# Reshaping an antibody's interface with SdhE, swap by swap

The target is SdhE, an FAD assembly factor from Escherichia coli. The binder is an antibody Fv made of a heavy variable domain (VH) and a light one (VL).

Target sequence: MDINNKARIHWACRRGMRELDISIMPFFEHEYDSLSDDEKRIFIRLLECDDPDLFNWLMNHGKPADAELEMMVRLIQTRNRERGPVAI

Starting design: VH: QVQLVQSGAEVKKPGASVKVSCKASGYTSTKQFINWVRQAPRQGLEWMGMIKPNSGGARYAQKFKDRVTMTRDTSTSTVYMELSSLRSEDTAVYYCARDDSPNGETGGLEYWGQGTLVTVSS VL: DIVMTQTPLSLSVTPGQPASISCRSSESLLVLDEFSYLYWYLHKPGQPPQLLIYLASNRASGVPDRFSGSGSGTDFTLKISRVEAEDVGVYYCMQSLQLPDTFGGGTKVEIK

Here is the predicted structure of the unmutated complex.
């Protein structure tokens, strides 16, 4: 997936689970343009993972074996925390 | 080639429940949303909710939230929509529809089932 | 919920003449200043709805080039350059920016 095709990437951020949608979509909308090209590629690769894995990792139930994916999960959590909670 | 095949027409009494099935065939991915859309007689289209089969994650329109449940059976590539506490205004054709692949370009409801008529009569 | 308002409610068109359908959303559908989550469907009698246009302006696979979509943000238009008998049905716009997905009220197109 092309790192510049933001329509495709934005659609891929829609997961249909509330916990994922309030984590991944706001991160993309607010933080993606500030990522390096390498970080953008890692984010896209994270979106290719299955929803149960993403849910578990973002809820701190385990972690990716891949170091780049682990870094991206932590980045998502950090940027979301620094920007502020989505209304729950 | 993706096909969505729905269960047959149903006649129900007010207060009953109905469970409509939608079976996907062809390219069987569990990562696309299956949406439910209905049309009452002489009315427009109305989105009810969606489910992602791989997670079972579902989202419902607020209007139906208390009466609708969407579930899946990944072993049979089938999703279900159950609507409870039926009223006469729930008489409609119910469609399942799938968005395109997560890597696709459309983002819209490209594949539709044939529709299931549910009639609620006293 | 985002309210989608279509005009006109119906069109009676002489075969071969153009038709134009308007759709307005109560909130902007524009994402990242780049694309709008706006879709057009045709619901022909006895068939399920058919996707015509995605992301405001892109024709779905197999849709004839006499159909075109335009607009951004809140104002969208579907045009049929030359209406044919097979184009009869009810046209709906839909937004998918916010859940619930919502449809316009529909525009019935019929041949005069």
């Amino acid at each position: 997936m092309d790192i510049n095709n933001k329509a495709r990437i934005h659609w891929a951020c829609r997961r249909g689970m509330r916990e994922l949608d309030i984590s991944i979509m706001p991160f993309f909308e607010h933080e993606y343009d500030s990522l390096s090209d390498d970080e953008k590629r890692i984010f896209i690769r994270l979106l290719e993972c299955d929803d149960p894995d993403l849910f578990n990792w973002l809820m701190n139930h385990g972690k990716p074996a891949d170091a780049e994916l682990e870094m991206m999960v932590r980045l998502i959590q950090t940027r979301n925390r620094e920007r502020g909670p989505v209304a729950i | 080639q993706v096909q969505l095949v729905q269960s047959g027409a149903e006649v129900k009494k007010p207060g009953a429940s109905v469970k409509v099935s939608c079976k996907a065939s062809g390219y069987t991915s569990t990562k696309q949303f299956i949406n439910w859309v209905r049309q009452a007689p002489r009315q427009g289209l109305e989105w009810m909710g969606m489910i992602k089969p791989n997670s079972g994650g579902a989202r419902y329109a607020q209007k139906f939230k208390d009466r609708v449940t969407m579930t899946r059976d990944t072993s049979t590539s089938t999703v279900y929509m159950e609507l409870s506490s039926l009223r006469s205004e729930d008489t409609a054709v119910y469609y399942c529809a799938r968005d395109d692949s997560p890597n696709g370009e459309t983002g819209g409801l490209e594949y539709w089932g044939q529709g299931t008529l549910v009639t609620v009569s006293s | 919920d985002i309210v989608m308002t279509q005009t006109p409610l119906s069109l009676s068109v002489t075969p071969g003449q153009p038709a134009s359908i308007s759709c307005r959303s109560s909130e902007s559908l524009l994402v990242l200043d780049e694309f709008s989550y706006l879709y057009w469907y045709l619901h022909k009698p006895g068939q399920p709805p058919q996707l015509l246009i995605y992301l405001a302006s892109n024709r779905a696979s197999g849709v004839p080039d006499r159909f075109s979509g335009s607009g951004s943000g809140t104002d969208f238009t579907l045009k049929i350059s030359r209406v044919e008998a097979e184009d009869v049905g009810v046209y709906y716009c839909m937004q998918s920016l916010q859940l619930p997905d919502t449809f316009g009220g529909g525009t019935k197109v019929e041949i005069k």

The site has a helical stretch carrying K6, A7, R8, H10 and W11, a loop running through R14, R15, G16 and M17, and an acidic patch of E48, D50 and D51. Binder residues are always marked VH or VL, and unmarked residues belong to SdhE. Numbering is sequential along each chain and follows no antibody scheme.

All structures, and all judgments that binding rises, falls or holds, are computed rather than measured. Each variant starts from the best design so far, and its swaps carry forward only if it improves on that design.

## 1. VH F33Y and VH G107Y

VH F33 in CDR-H1 rests against R14, R15 and G16, while VH G107 in CDR-H3 grazes W11. If both become tyrosine, the binder is predicted to bind less strongly.

No reliable pose emerges. Either the added hydroxyl or the ring replacing glycine may crowd the interface.

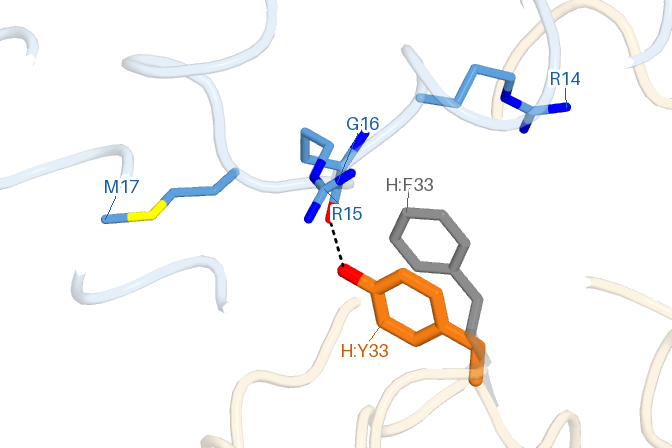
VH F33Y beside R14, R15, G16 and M17, with the old side chain gray, the new one orange and target residues blue. The close-ups each come from a single predicted structure, whose polar contacts are dashed; the discussion ignores those that don't recur across predictions.

## 2. VH N54K and VL F35E

VH N54 lightly contacts D50 and D51, and VL F35 lies against K6, A7 and H10. The computed verdict on these swaps is that they destabilize binding.

The pose is too uncertain to read. Trading an aromatic ring for a carboxylate plausibly removes packing against the helix, though the lysine may contribute too.

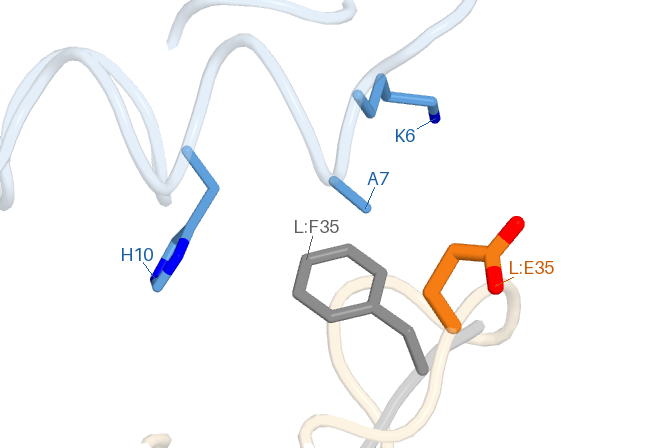
VL F35E with K6, A7 and H10.

## 3. VH F33W and VH K52Y

VH F33 covers R14 through G16. VH K52 forms a salt bridge with D51 but also leans on the similarly charged R15. This variant is modelled as neither a stronger nor a weaker binder.

VH W33 retains R15 and G16, VH Y52 meets G16 and D51, and VH N54 gains hydrogen bonds to the acidic patch. These may offset the lost salt bridge.

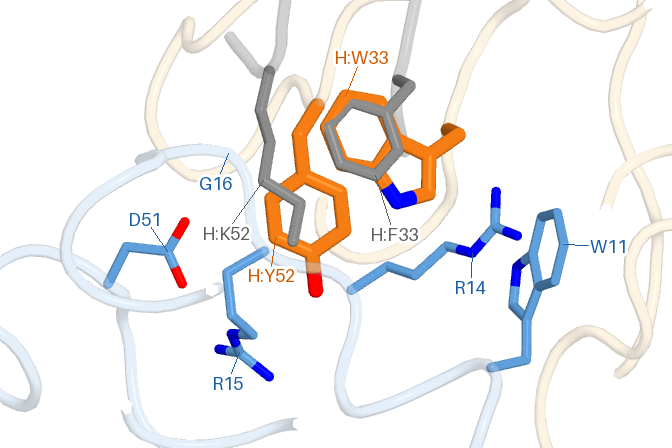
VH K52Y and VH F33W with W11, R14, R15, G16 and D51.

## 4. VL D33G and VL Y37D

In CDR-L1, VL D33 has no lasting target contact, while VL Y37 hydrogen-bonds to H10 and sits against H10 and W11. With both swaps, predicted affinity is maintained.

VL D37 keeps a hydrogen bond to H10 without the ring's packing, and VL G33 stays uninvolved. The ring appears dispensable, perhaps helped by new contacts from CDR-H2.

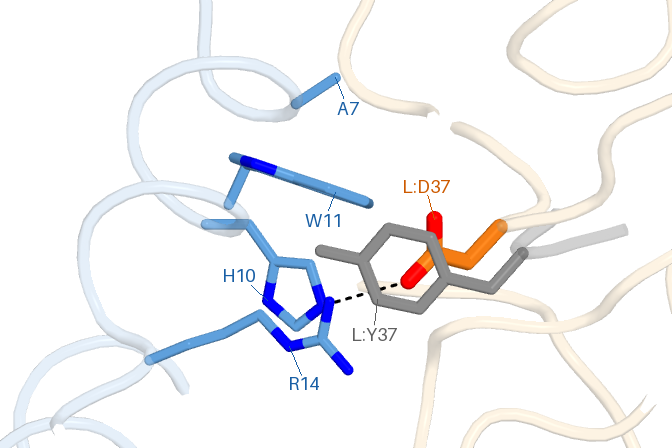
VL Y37D with A7, H10, W11 and R14.

## 5. VH E105G and VL D33E

VH E105 lies against R8, and VL D33 has no steady partner on SdhE. Changing both has no net effect on computed binding.

VH G105 only brushes R8 and W11, and VL E33 finds no partner. VH D100 gains a salt bridge with R8, which may compensate for the missing glutamate.

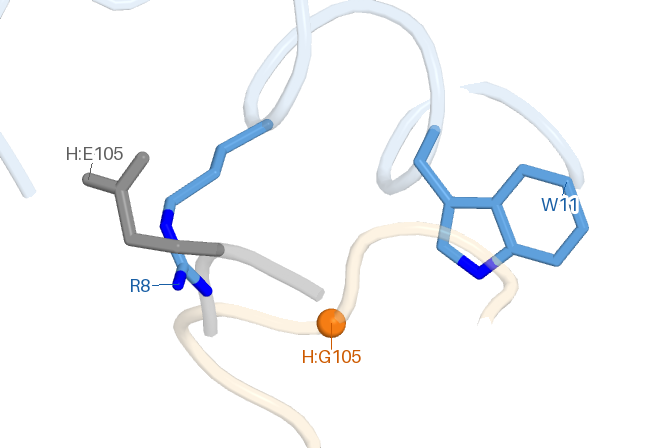
VH E105G with R8 and W11, the old binder laid onto the new pose.

## 6. VH K52F and VH G107Q

VH K52 contacts R15 and pairs with D51, and VH G107 just reaches W11. With these swaps in place, SdhE is predicted to be engaged worse than by the best design so far.

There is no dependable pose. An aromatic ring at VH 52 is tolerated in variant 3, so suspicion leans toward the added side chain at VH 107.

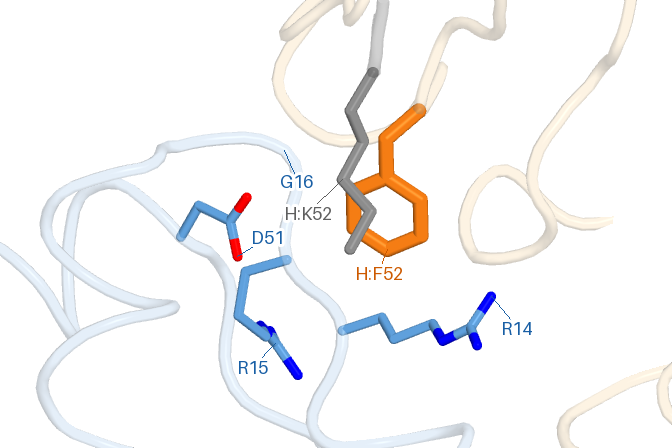
VH K52F with R14, R15, G16 and D51.

## 7. VH G104W, VH G107F and VL V31K

VH G104 and VH G107 skim R8 and W11 respectively, and VL V31 rests on H10. If all three are swapped, the binder is expected to bind far less strongly.

The complex has no trustworthy pose. Two large rings may distort CDR-H3, and lysine may be unwelcome beside an already basic helix, but the effects cannot be separated.

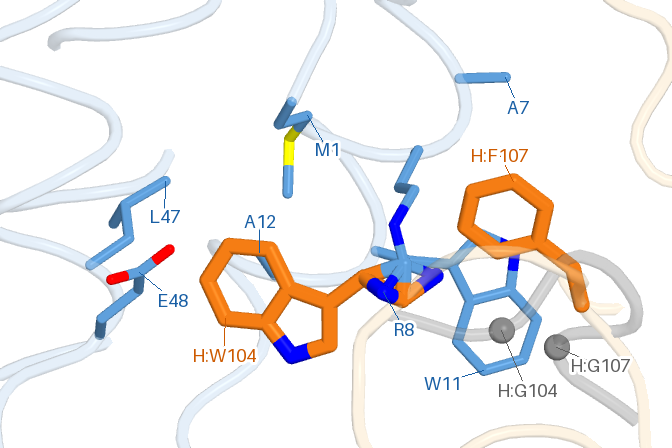
VH G104W and VH G107F with target residues including A7, R8, W11 and E48.

## 8. VH F33G and VL F35R

VH F33 covers the R14 loop, and VL F35 covers K6, A7 and H10. The computed verdict is that these swaps strongly destabilize binding.

No convincing pose remains. Losing both rings probably strips packing from two parts of the site, and the arginine may also repel K6.

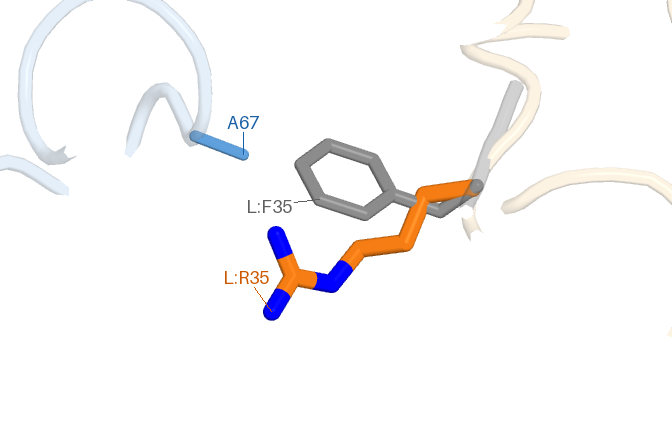
VL F35R with A67, the old binder laid onto the new pose.

## 9. VH E105D

This swap shortens the acidic side chain that lies against R8. The variant is predicted to be neither stronger nor weaker toward SdhE.

VH D105 scarcely reaches R8, but hydrogen bonds appear between VH S55 and D51, VH G104 and N5, and VH T106 and A7. As in variant 5, the glutamate's packing seems replaceable.

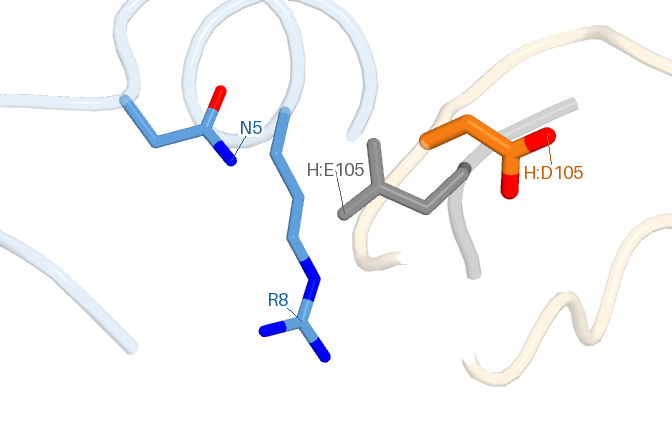
VH E105D with N5 and R8.

## 10. VL S96H and VL L97S

In CDR-L3, VL S96 touches W11 and hydrogen-bonds through its backbone to R14, which VL L97 grazes. After both swaps, modelled affinity holds steady.

The new residues make the same contacts, probably because a backbone bond asks little of the side chain. Elsewhere, CDR-H2 gains contacts while VL Y37 loses its packing against W11.

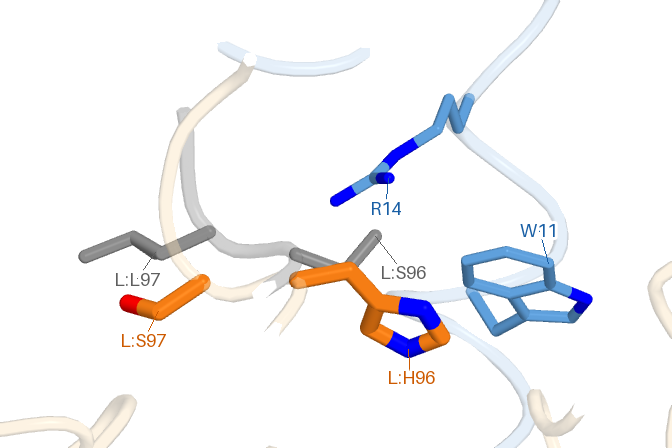
VL S96H and VL L97S with W11 and R14.

## 11. VH G57N, VH S101E and VH T106G

VH G57 brushes G16, while VH S101 and VH T106 make no consistent contact. What follows from these swaps is a slight enhancement of predicted binding, and all three carry forward.

VH N57 lightly touches R15, G16, M17 and D51, VH G106 grazes W11, and VH E101 has no partner. Such faint contacts do not clearly explain the gain.

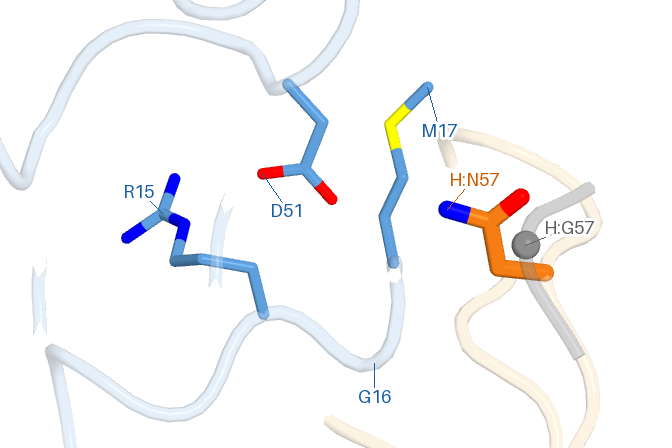
VH G57N with R15, G16, M17 and D51.

## 12. VH N103G and VL E34A

VH N103 skims R8, and VL E34 lies along K6 in a salt bridge. With these swaps in place, the target is modelled as engaged worse than by the best design so far.

VH G103 gains a backbone hydrogen bond to R8, and VH N57 bonds to the G16 backbone, but VL A34 loses K6. Removing the negative charge near K6 may outweigh those gains.

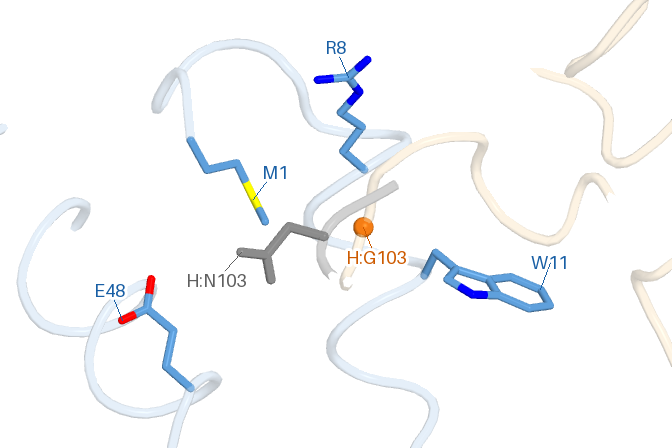
VH N103G with M1, R8, W11 and E48.

## 13. VH N103I and VL E34D

Again the swaps replace VH N103, near R8, and VL E34, paired with K6. Edited this way, the binder is expected to bind about as strongly.

VH I103 settles against M1 and A12, while VL D34 loses K6 and VL L32 leaves F28. The salt bridge thus seems not to be essential, perhaps because the new packing or the retained charge compensates.

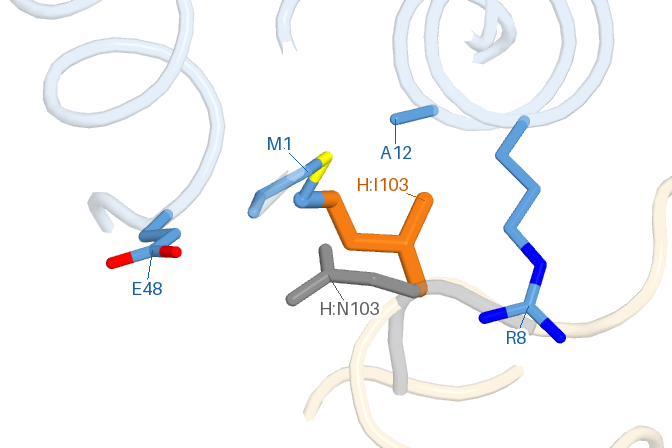
VH N103I with M1, R8, A12 and E48.

## 14. VH S55H

In the best design so far, VH S55 in CDR-H2 only grazes D51. The computed verdict is that histidine stabilizes binding, and the swap carries forward.

VH H55 hydrogen-bonds to the R15 backbone and fits against M17 and D51. VH F33 and VH N54 gain contacts too, although VL L32 loses F28. This lone swap earns the credit, probably because a polar ring spans a gap that serine cannot.

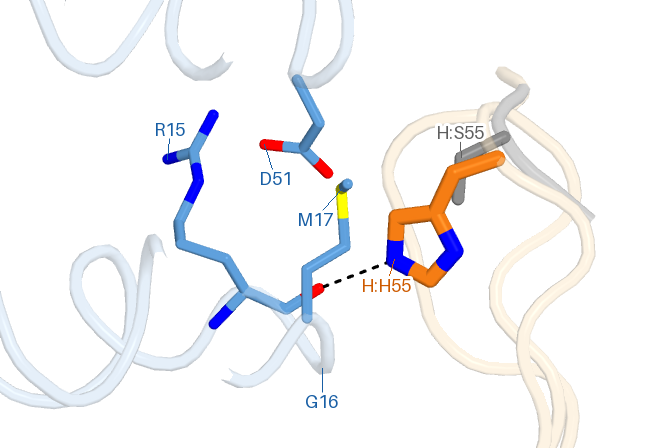
VH S55H with R15, G16, M17 and D51.

## 15. VH P102E

VH P102 in CDR-H3 has no persistent contact with SdhE. The glutamate variant is predicted to be neither the stronger nor the weaker binder, so it is set aside.

The backbones of VH E102 and VH E101 now hydrogen-bond to R8. Packing is lost between VH F33 and R14 and between VH N54 and D51, possibly cancelling the benefit.

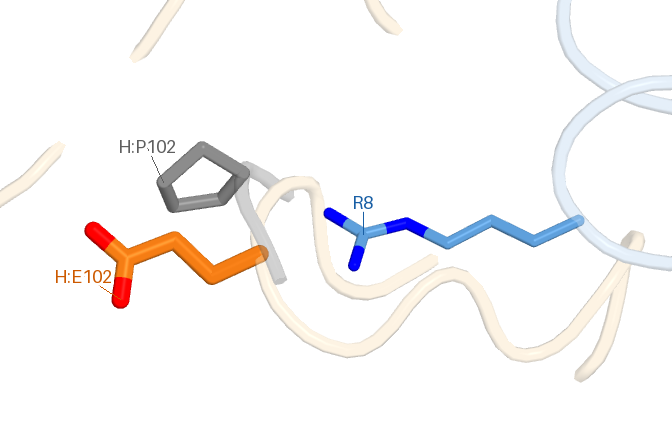
VH P102E with R8.

## 16. VH P102E and VH N103G

VH P102 lacks a steady partner, and VH N103 brushes R8. With both swapped, predicted affinity improves slightly, and the pair carries forward.

VH G103 bonds to R8 through its backbone, VL L32 regains F28, and VH E102 makes no lasting contact. Comparison with variant 15 points to the glycine, which may let the loop turn toward R8. Variant 12 suggests that this benefit is easily outweighed.

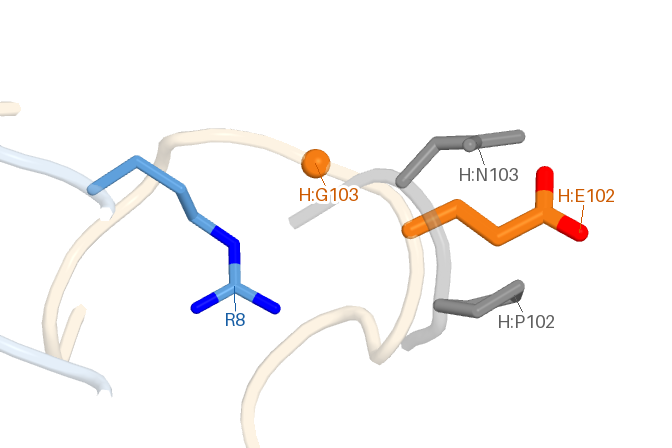
VH N103G and VH P102E with R8.

## 17. VH N54D and VL D101F

VH N54 hydrogen-bonds to D51, while VL D101 in CDR-L3 has no regular target contact. Changing both enhances computed binding, and both swaps carry forward.

VL F101 now rests against W11. VH D54 sits near the like-charged D51, normally a penalty, while VH H55 gains a hydrogen bond to D51. Aromatic packing against tryptophan is a plausible source of the gain, but neither swap is tested alone.

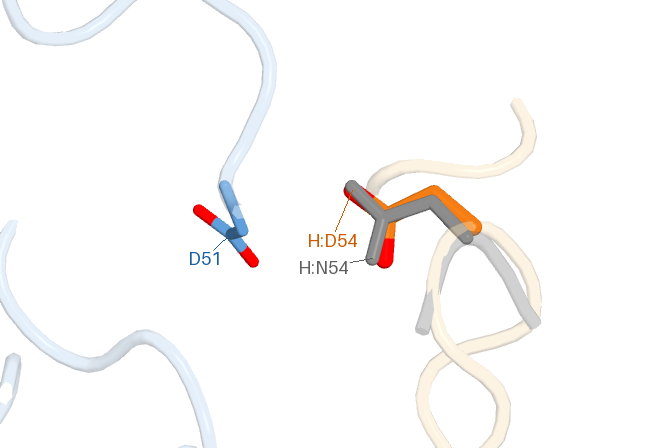
VH N54D with D51.

## 18. VL Y37N and VL Q98K

VL Y37 lies against H10 and W11, hydrogen-bonding to H10 and the W11 backbone. VL Q98 has no stable contact. With these swaps in place, SdhE is predicted to be engaged better than by the best design so far, and both are kept.

VL N37 merely grazes H10, as VL K98 does R14. VH M50 gains packing against R14 and VH H55 against P52, but VH K31 and VH H55 lose hydrogen bonds to the target backbone. The interface may resettle around the smaller residue, though the contacts do not explain the improvement.

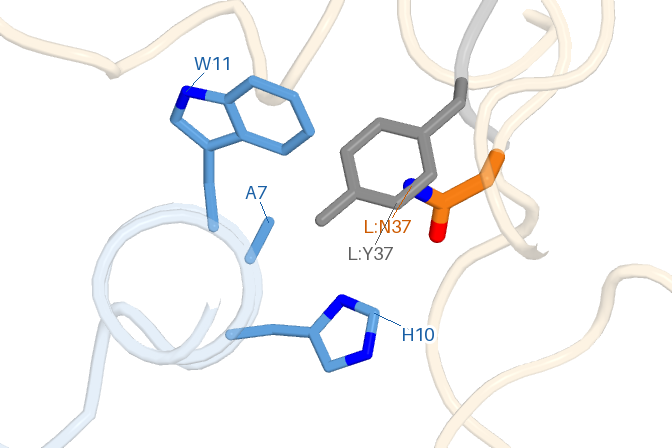
VL Y37N with A7, H10 and W11.

## The resulting design and what SdhE asks of a binder

Variant 18 is the best overall. It is predicted to bind far better than the starting design, and its interface is modelled with confidence.

Final design: VH: QVQLVQSGAEVKKPGASVKVSCKASGYTSTKQFINWVRQAPRQGLEWMGMIKPDHGNARYAQKFKDRVTMTRDTSTSTVYMELSSLRSEDTAVYYCARDDEEGGEGGGLEYWGQGTLVTVSS VL: DIVMTQTPLSLSVTPGQPASISCRSSESLLVLDEFSNLYWYLHKPGQPPQLLIYLASNRASGVPDRFSGSGSGTDFTLKISRVEAEDVGVYYCMQSLKLPFTFGGGTKVEIK

Its VH carries N54D, S55H, G57N, S101E, P102E, N103G and T106G, and its VL carries Y37N, Q98K and D101F.

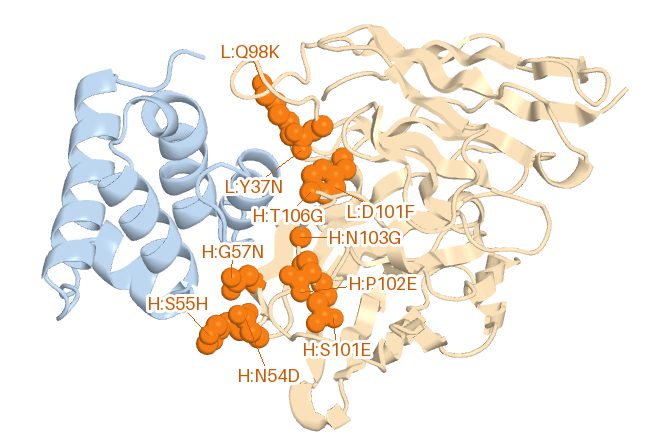
The whole final complex, with SdhE pale blue, the binder pale orange and side chains that differ from the start as orange spheres.

The predictions favor aromatic cover in three places: VH F33 over R14 through G16, VL F35 over K6, A7 and H10, and VL F101 against W11 and R14. Smaller hydrophobic residues extend it, with VL V31 on H10 and VL L32 reaching F28. Around these, opposite charges pair VH K31 with D50, VH K52 with D51, VH R59 with D21 and VL E34 with K6, although the bridges from VH 52 and VL 34 can be traded for other contacts.

Where the R15 loop meets D51, the predictions favor polar side chains with some reach, most clearly histidine at VH 55, alongside asparagine at VH 57. Near R8 they favor a flexible CDR-H3 that offers its backbone for hydrogen bonding. At VL 37, a small polar residue suffices.

They disfavor larger residues at VH 107, a charge at VL 35, loss of the ring at VH 33 and alanine at VL 34. Each of these warnings comes from swaps made in combination, so each remains an inference.